# A nanobody on a Burkholderiales carboxypeptidase regulatory-like domain

The nanobody covers one face of a β-sheet, an adjacent helix and a loop rich in alanine and glycine. This surface belongs to a carboxypeptidase regulatory-like domain-containing protein from Burkholderiales. All structures and binding effects described here are computed, and none is measured.

Target sequence: MAPNRRGIRGLAGAMLAAGLLLGSAAQAQSESALPTVQKSGAVEYLSGGIGLDESTAIKSASRHWPLSLVFSVQAAGKAEFASDVKLEIRDAKGAVVLETTASGPFLLAKLAPGSYSLRASLAGKTLDRKVQVKAGSSARVELVWPAGTNQGQS

Starting nanobody: QVQLQESGGGLVQAGGSLRLSCAASGHTSSIETVGWFRQAPGKEREFVGAILVFFNITSYADSVKDRFTISRDNAKNTVYLEMNNLKPEDTAVYYCAAVNEPIYELNIQGLYDYWGQGTQVTVSS

Numbering is sequential along each chain and follows no antibody scheme. At the start, the binder's CDR2 lays hydrophobic side chains against the target's sheet and helix, while CDR3 pairs with the backbone of the target's Ala75–Lys78 loop and the following Ala79. In CDR1, Glu32 forms a salt bridge with the target's Lys59. Each design changes the binder and is compared with the incumbent, the best design so far.

## Tyr104 and the CDR2 contact patch

With Y104N in CDR3, predicted affinity falls. Tyr104 packs against the target's Ala79 and shares a backbone hydrogen bond with it, whereas the asparagine design has no reliable docked position. Asparagine could make the same backbone bond, so the loss probably lies in the ring and the nonpolar surface it covers.

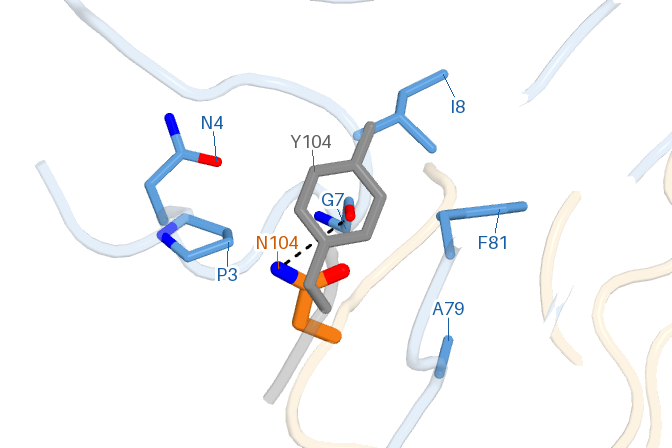
Y104N near the target's Ala79 and Phe81, with the old side chain gray, the new one orange and target residues blue. In every panel, a dashed line is a polar contact in that particular model; the discussion ignores those that don't recur across predictions.

F54D, in CDR2, is predicted to impair binding. Phe54 rests against the target's Lys59 and Arg140, and its backbone hydrogen-bonds to Arg140. An acid might seem a natural partner for these basic residues, but the complex becomes uncertain. Their long side chains also offer surfaces for a ring to lie on, which aspartate cannot use.

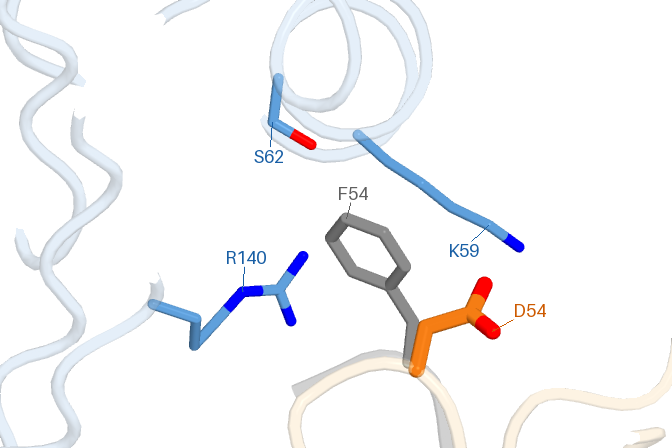
F54D laid onto the incumbent's pose, with the target's Lys59, Ser62 and Arg140.

The modelled interface deteriorates with I57Y. Ile57 of CDR2 touches Ser72 and Phe81 on the target's sheet, and with tyrosine no dependable binding arrangement emerges. The space beside these strands may be too tight for a long, rigid ring.

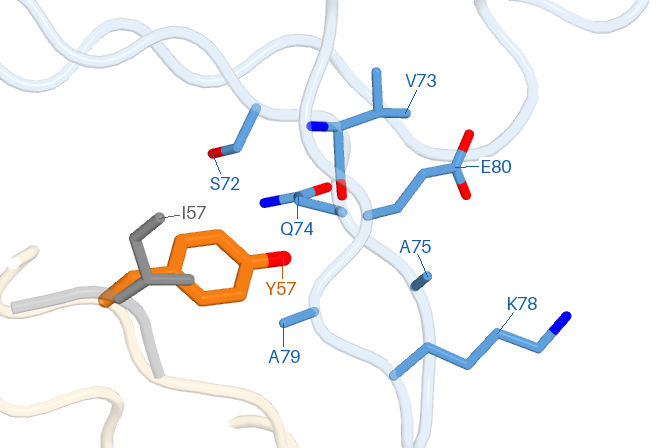
I57Y superimposed on the incumbent's pose, near the target's Ser72, Gln74 and Ala79.

F55Q sends computed binding down. Phe55 of CDR2 sits on a hydrophobic cluster formed by the target's Val70, Phe81 and Phe106, while the glutamine design cannot be placed with confidence. A polar amide is probably a poor cover for this patch, since burial strips its water without supplying hydrogen-bond partners.

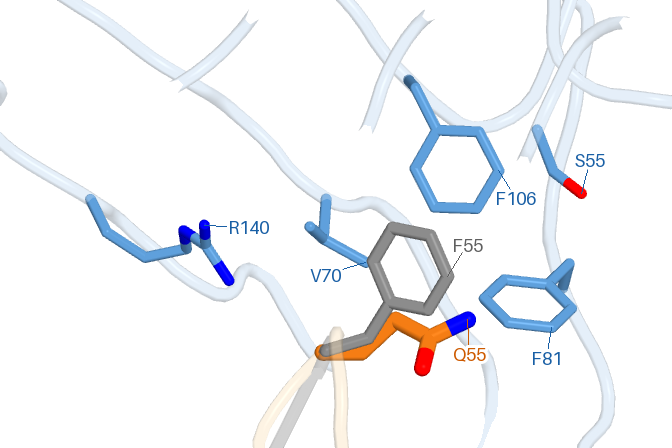
F55Q laid onto the incumbent's pose, facing the target's Val70, Phe81 and Phe106.

F54E is predicted to be damaging. Glutamate reaches farther than aspartate, yet the phenyl ring's packing on the target's Lys59 and Arg140 again gives way to an uncertain complex. Short reach alone therefore seems unlikely to explain the aspartate result.

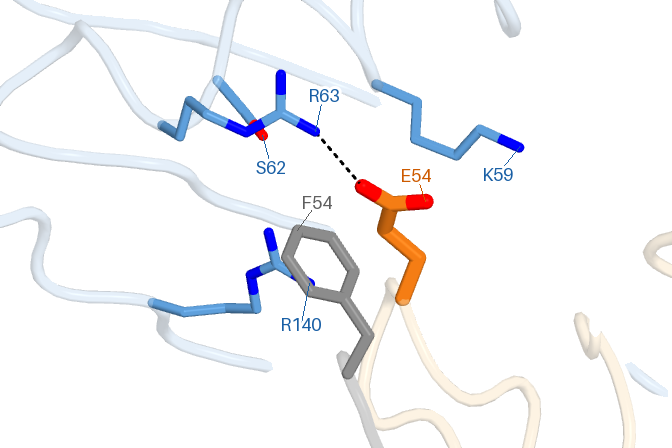
F54E beside the target's Lys59, Arg63 and Arg140.

Under F54L, predicted affinity falls as well. Leucine keeps the position nonpolar, but yields no trustworthy model to replace the contacts with the target's Lys59 and Arg140. Together, the three substitutions suggest that the flat aromatic face matters, perhaps through cation–π attraction. The starting design remains the incumbent.

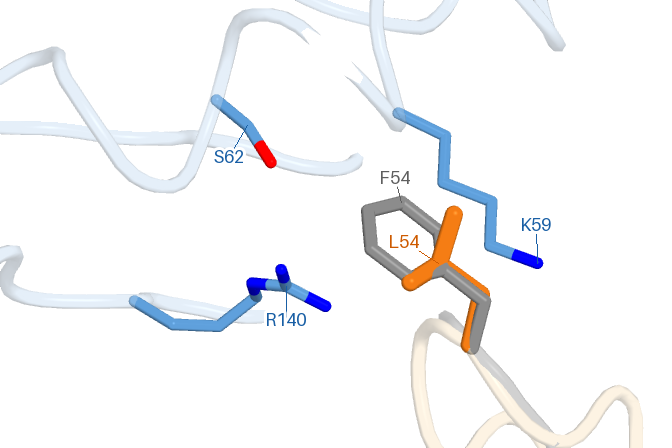
F54L placed on the incumbent's pose, with the target's Lys59, Ser62 and Arg140.

## CDR3 and the residues over the sheet

P102I, in CDR3, is predicted to improve binding. Pro102 only grazes the target's Leu52, and Ile102 makes no consistent target contact, although the nanobody settles into a somewhat different position. The contacts do not explain the gain; removing proline's backbone constraint may let the loop adjust. This design becomes the incumbent.

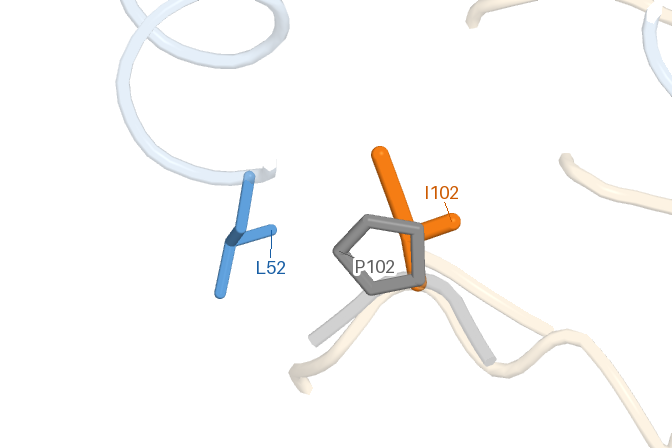
P102I and the target's Leu52.

Computed binding goes up with I57V, and the change is kept. In the shifted complex, Ile57 lies against the target's Val70 and Phe81, while valine retains only the Phe81 contact. Shortening the side chain by one carbon may let its neighbours seat more comfortably, which would also fit the tyrosine result at this position.

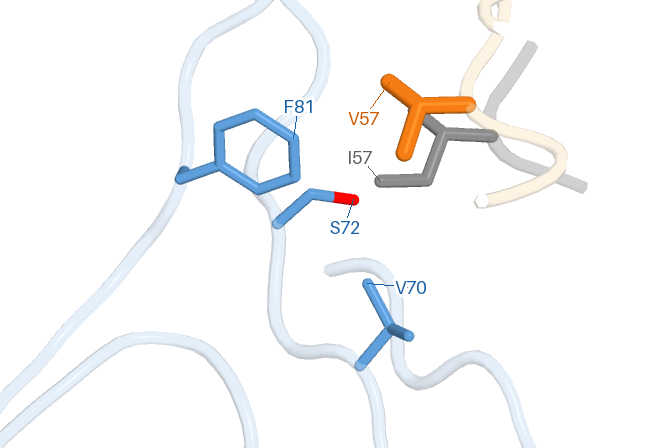
I57V with the target's Val70, Ser72 and Phe81.

N107Y is predicted to be tolerated, with no clear gain. Like Asn107 in CDR3, tyrosine packs on the target's Gly77 and keeps the backbone hydrogen bond to it. The ring also reaches the target's Lys78, and the binder's Tyr60 gains a backbone bond to Gly77. These additions bring no evident benefit, so the incumbent keeps asparagine.

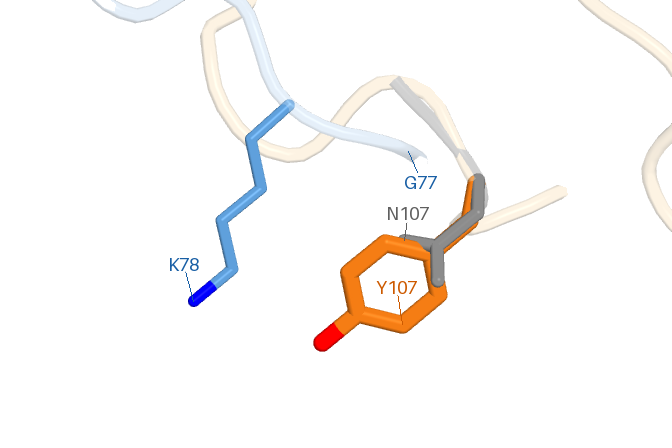
N107Y against the target's Gly77 and Lys78.

When F54E is tried on the incumbent carrying P102I/I57V, predicted affinity falls steeply. Phe54 still packs on the target's Lys59 and Arg140 and bonds to Arg140 through its backbone, and glutamate once more leaves the docking unresolved. The apparent need for the ring survives the shift in position.

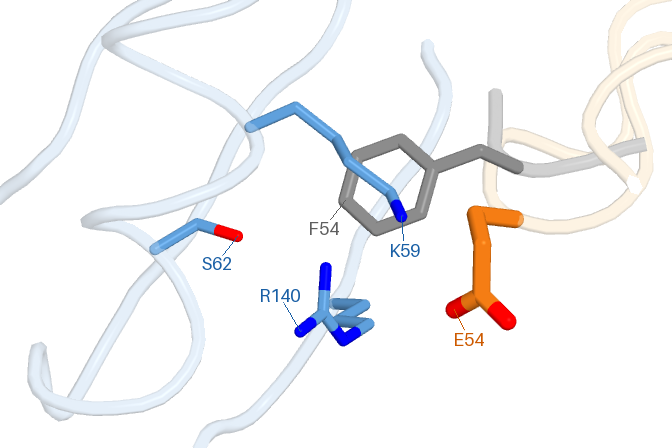
F54E with the target's Lys59, Ser62 and Arg140.

L52S is predicted to be severely damaging. The binder's Leu52, in CDR2, covers the target's Ala79 and Phe81 where loop meets sheet, and the serine design finds no convincing placement. A small hydroxyl side chain probably leaves a gap in this nonpolar junction.

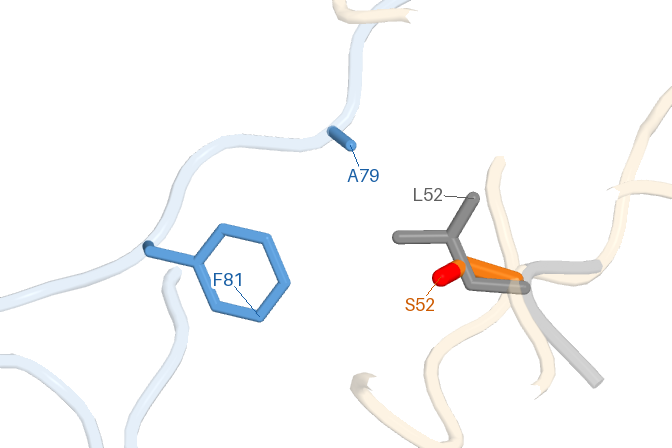
L52S overlaid on the incumbent's pose, next to the target's Ala79 and Phe81.

With E105Y in CDR3, the modelled interface deteriorates. Glu105 merely brushes the target's Gly77, whereas tyrosine packs against Lys78, so the new contact does not account for the outcome. One possibility is that the negative charge is useful near this lysine even without a salt bridge. Glu105 stays.

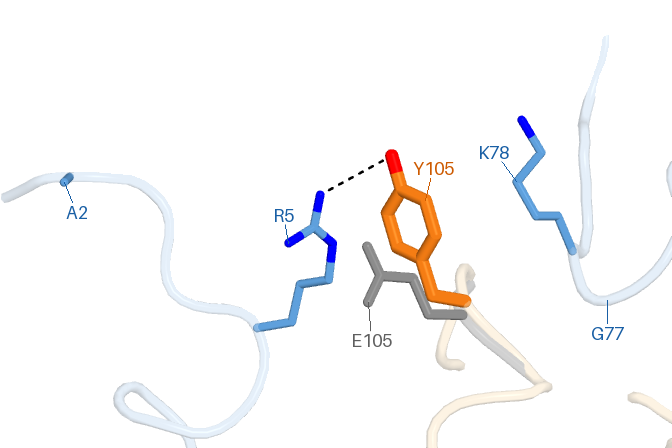
E105Y near the target's Arg5, Gly77 and Lys78.

## Around the target's Lys59 and Gly77

F55W is predicted to be advantageous and enters the incumbent. Phenylalanine touches the target's Val70, Phe81 and Phe106. Tryptophan gives up Phe81, holds the other two and extends to Ile58, Lys59 and Arg140. The larger ring appears to span the sheet and the helix while keeping the nonpolar cover that glutamine lacks.

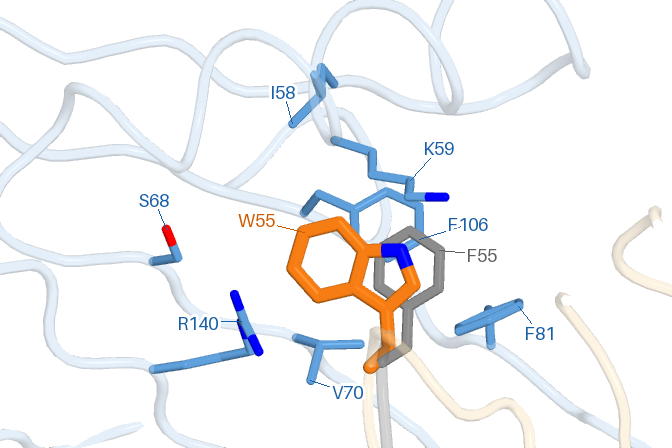
F55W among the target's Ile58, Lys59, Val70, Phe106 and Arg140.

Repeated alongside Trp55, N107Y leaves computed binding about level. Tyrosine again preserves the packing and backbone bond at the target's Gly77 and adds Lys78. This time the nanobody shifts, and the target's Arg6 loses both its packing with the binder's Glu101 and its salt bridge with Asp113. Gains and losses may offset each other, and Asn107 stays.

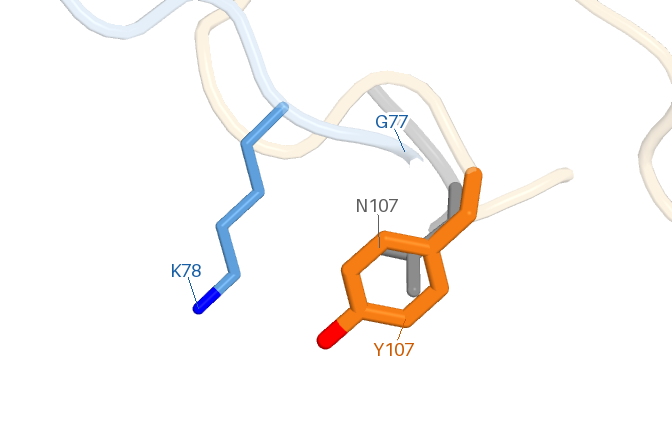
N107Y beside the target's Gly77 and Lys78.

The pair E32D/Y114L makes little difference to predicted affinity. Asp32 maintains the salt bridge that Glu32 forms with the target's Lys59, and neither tyrosine nor leucine at CDR3 position 114 has a lasting target contact. Either acid seems able to reach the lysine. Neither change is carried forward.

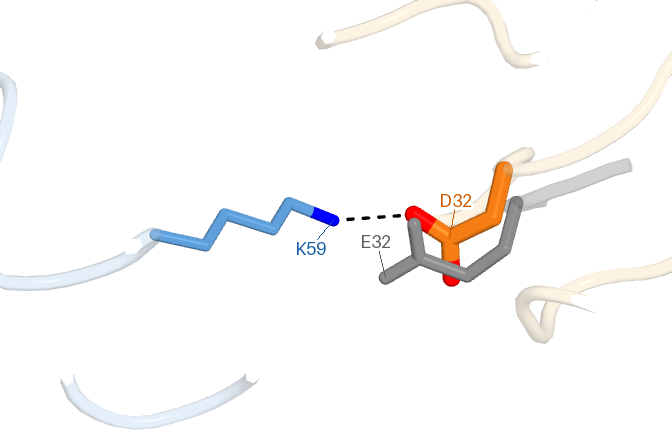
E32D, from the E32D/Y114L design, with the target's Lys59.

Computed binding goes down sharply with W55E. Tryptophan's contacts with the target's Ile58, Lys59, Val70, Phe106 and Arg140 are replaced by a complex too uncertain to interpret. Despite the basic residues at its rim, this site seems to need a broad hydrophobic side chain, as the glutamine and tryptophan designs also suggest.

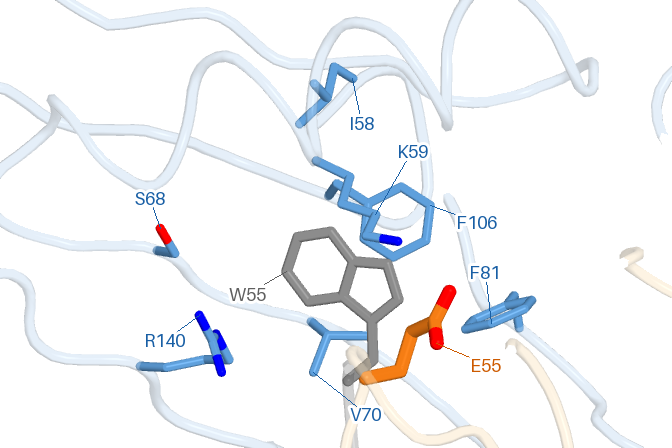
W55E laid onto the incumbent's pose, with the target's Ile58, Lys59, Val70, Phe106 and Arg140.

E32D/N107D is predicted to impair binding. Asp32 still pairs with the target's Lys59, and Asp107 keeps asparagine's packing and backbone bond at Gly77, so the contacts offer no explanation. Because E32D also appears in a tolerated pair, a charge at 107 close to the loop's backbone carbonyls is the likelier cause, but neither change is tested alone. The incumbent is unchanged.

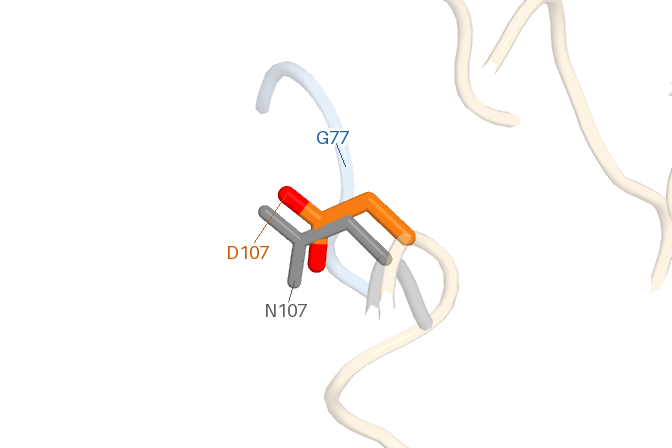
N107D, from the E32D/N107D design, with the target's Gly77.

With T58K/I102E, the modelled interface improves. Neither Thr58 in CDR2 nor Ile102 in CDR3 has a stable target contact beforehand. Lys58 now lightly touches the target's Glu142, Glu102 forms a salt bridge with the target's Lys59, and the binder's Leu52 regains packing on Ala79. Both new charges lie near opposite ones, which plausibly helps, though their contributions cannot be separated. Both are kept.

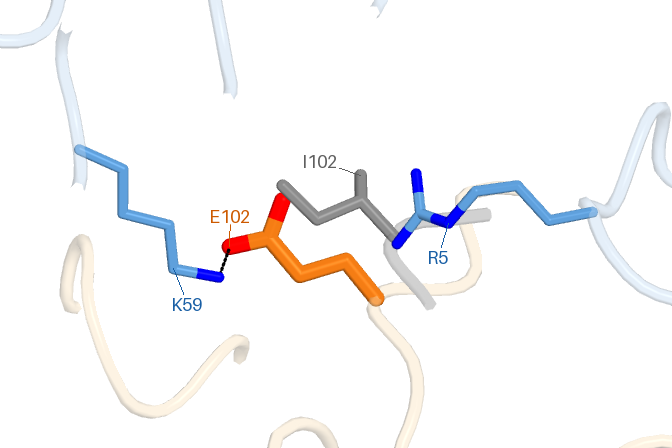
I102E, from the T58K/I102E design, with the target's Arg5 and Lys59.

## The resulting complex

The best design overall carries F55W/I57V/T58K/P102E, with position 102 reaching glutamate by way of isoleucine. Its predicted binding is far better than that of the starting nanobody, and its interface is modelled with confidence.

Final nanobody: QVQLQESGGGLVQAGGSLRLSCAASGHTSSIETVGWFRQAPGKEREFVGAILVFWNVKSYADSVKDRFTISRDNAKNTVYLEMNNLKPEDTAVYYCAAVNEEIYELNIQGLYDYWGQGTQVTVSS

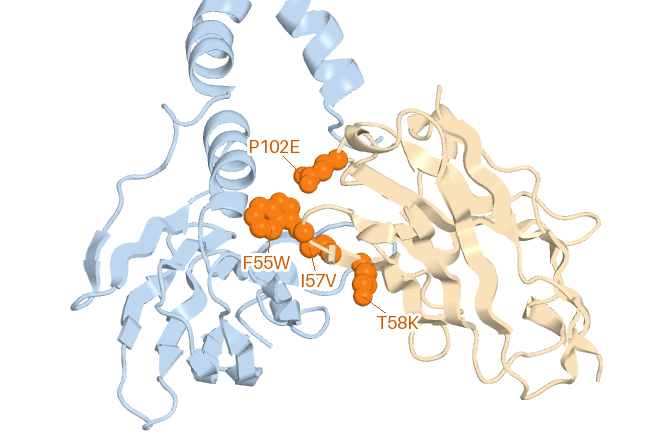
The whole final complex, with the target pale blue, the binder pale orange and side chains that differ from the start shown as orange spheres.

## What this target wants

The predictions favor a hydrophobic CDR2 centre. On the binder, this means phenylalanine at 54 against the target's Lys59 and Arg140, tryptophan at 55 over Val70 and Phe106, leucine at 52 on Ala79 and Phe81, and a compact valine at 57. Tyr104 adds an aromatic ring from CDR3.

In the model, the target's loop is held largely through its backbone, by hydrogen bonds from the binder's Ser59, Tyr104, Leu106 and Asn107, with framework Phe47 resting on Gly77. Position 107 accepts asparagine or tyrosine. Acids suit the perimeter, where the binder's Glu32 and Glu102 pair with the target's Lys59, and Glu101 and Asp113 with Arg6, although Glu102 is tested only together with Lys58.

The predictions argue against acids or leucine at 54, polar side chains at 52, 55 or 104, tyrosine at 57 or 105 and, less certainly, aspartate at 107. Above all, they favor keeping the rings at 54 and 55 and placing negative charge around them, even though the target's lysine and arginine lie directly beside those rings.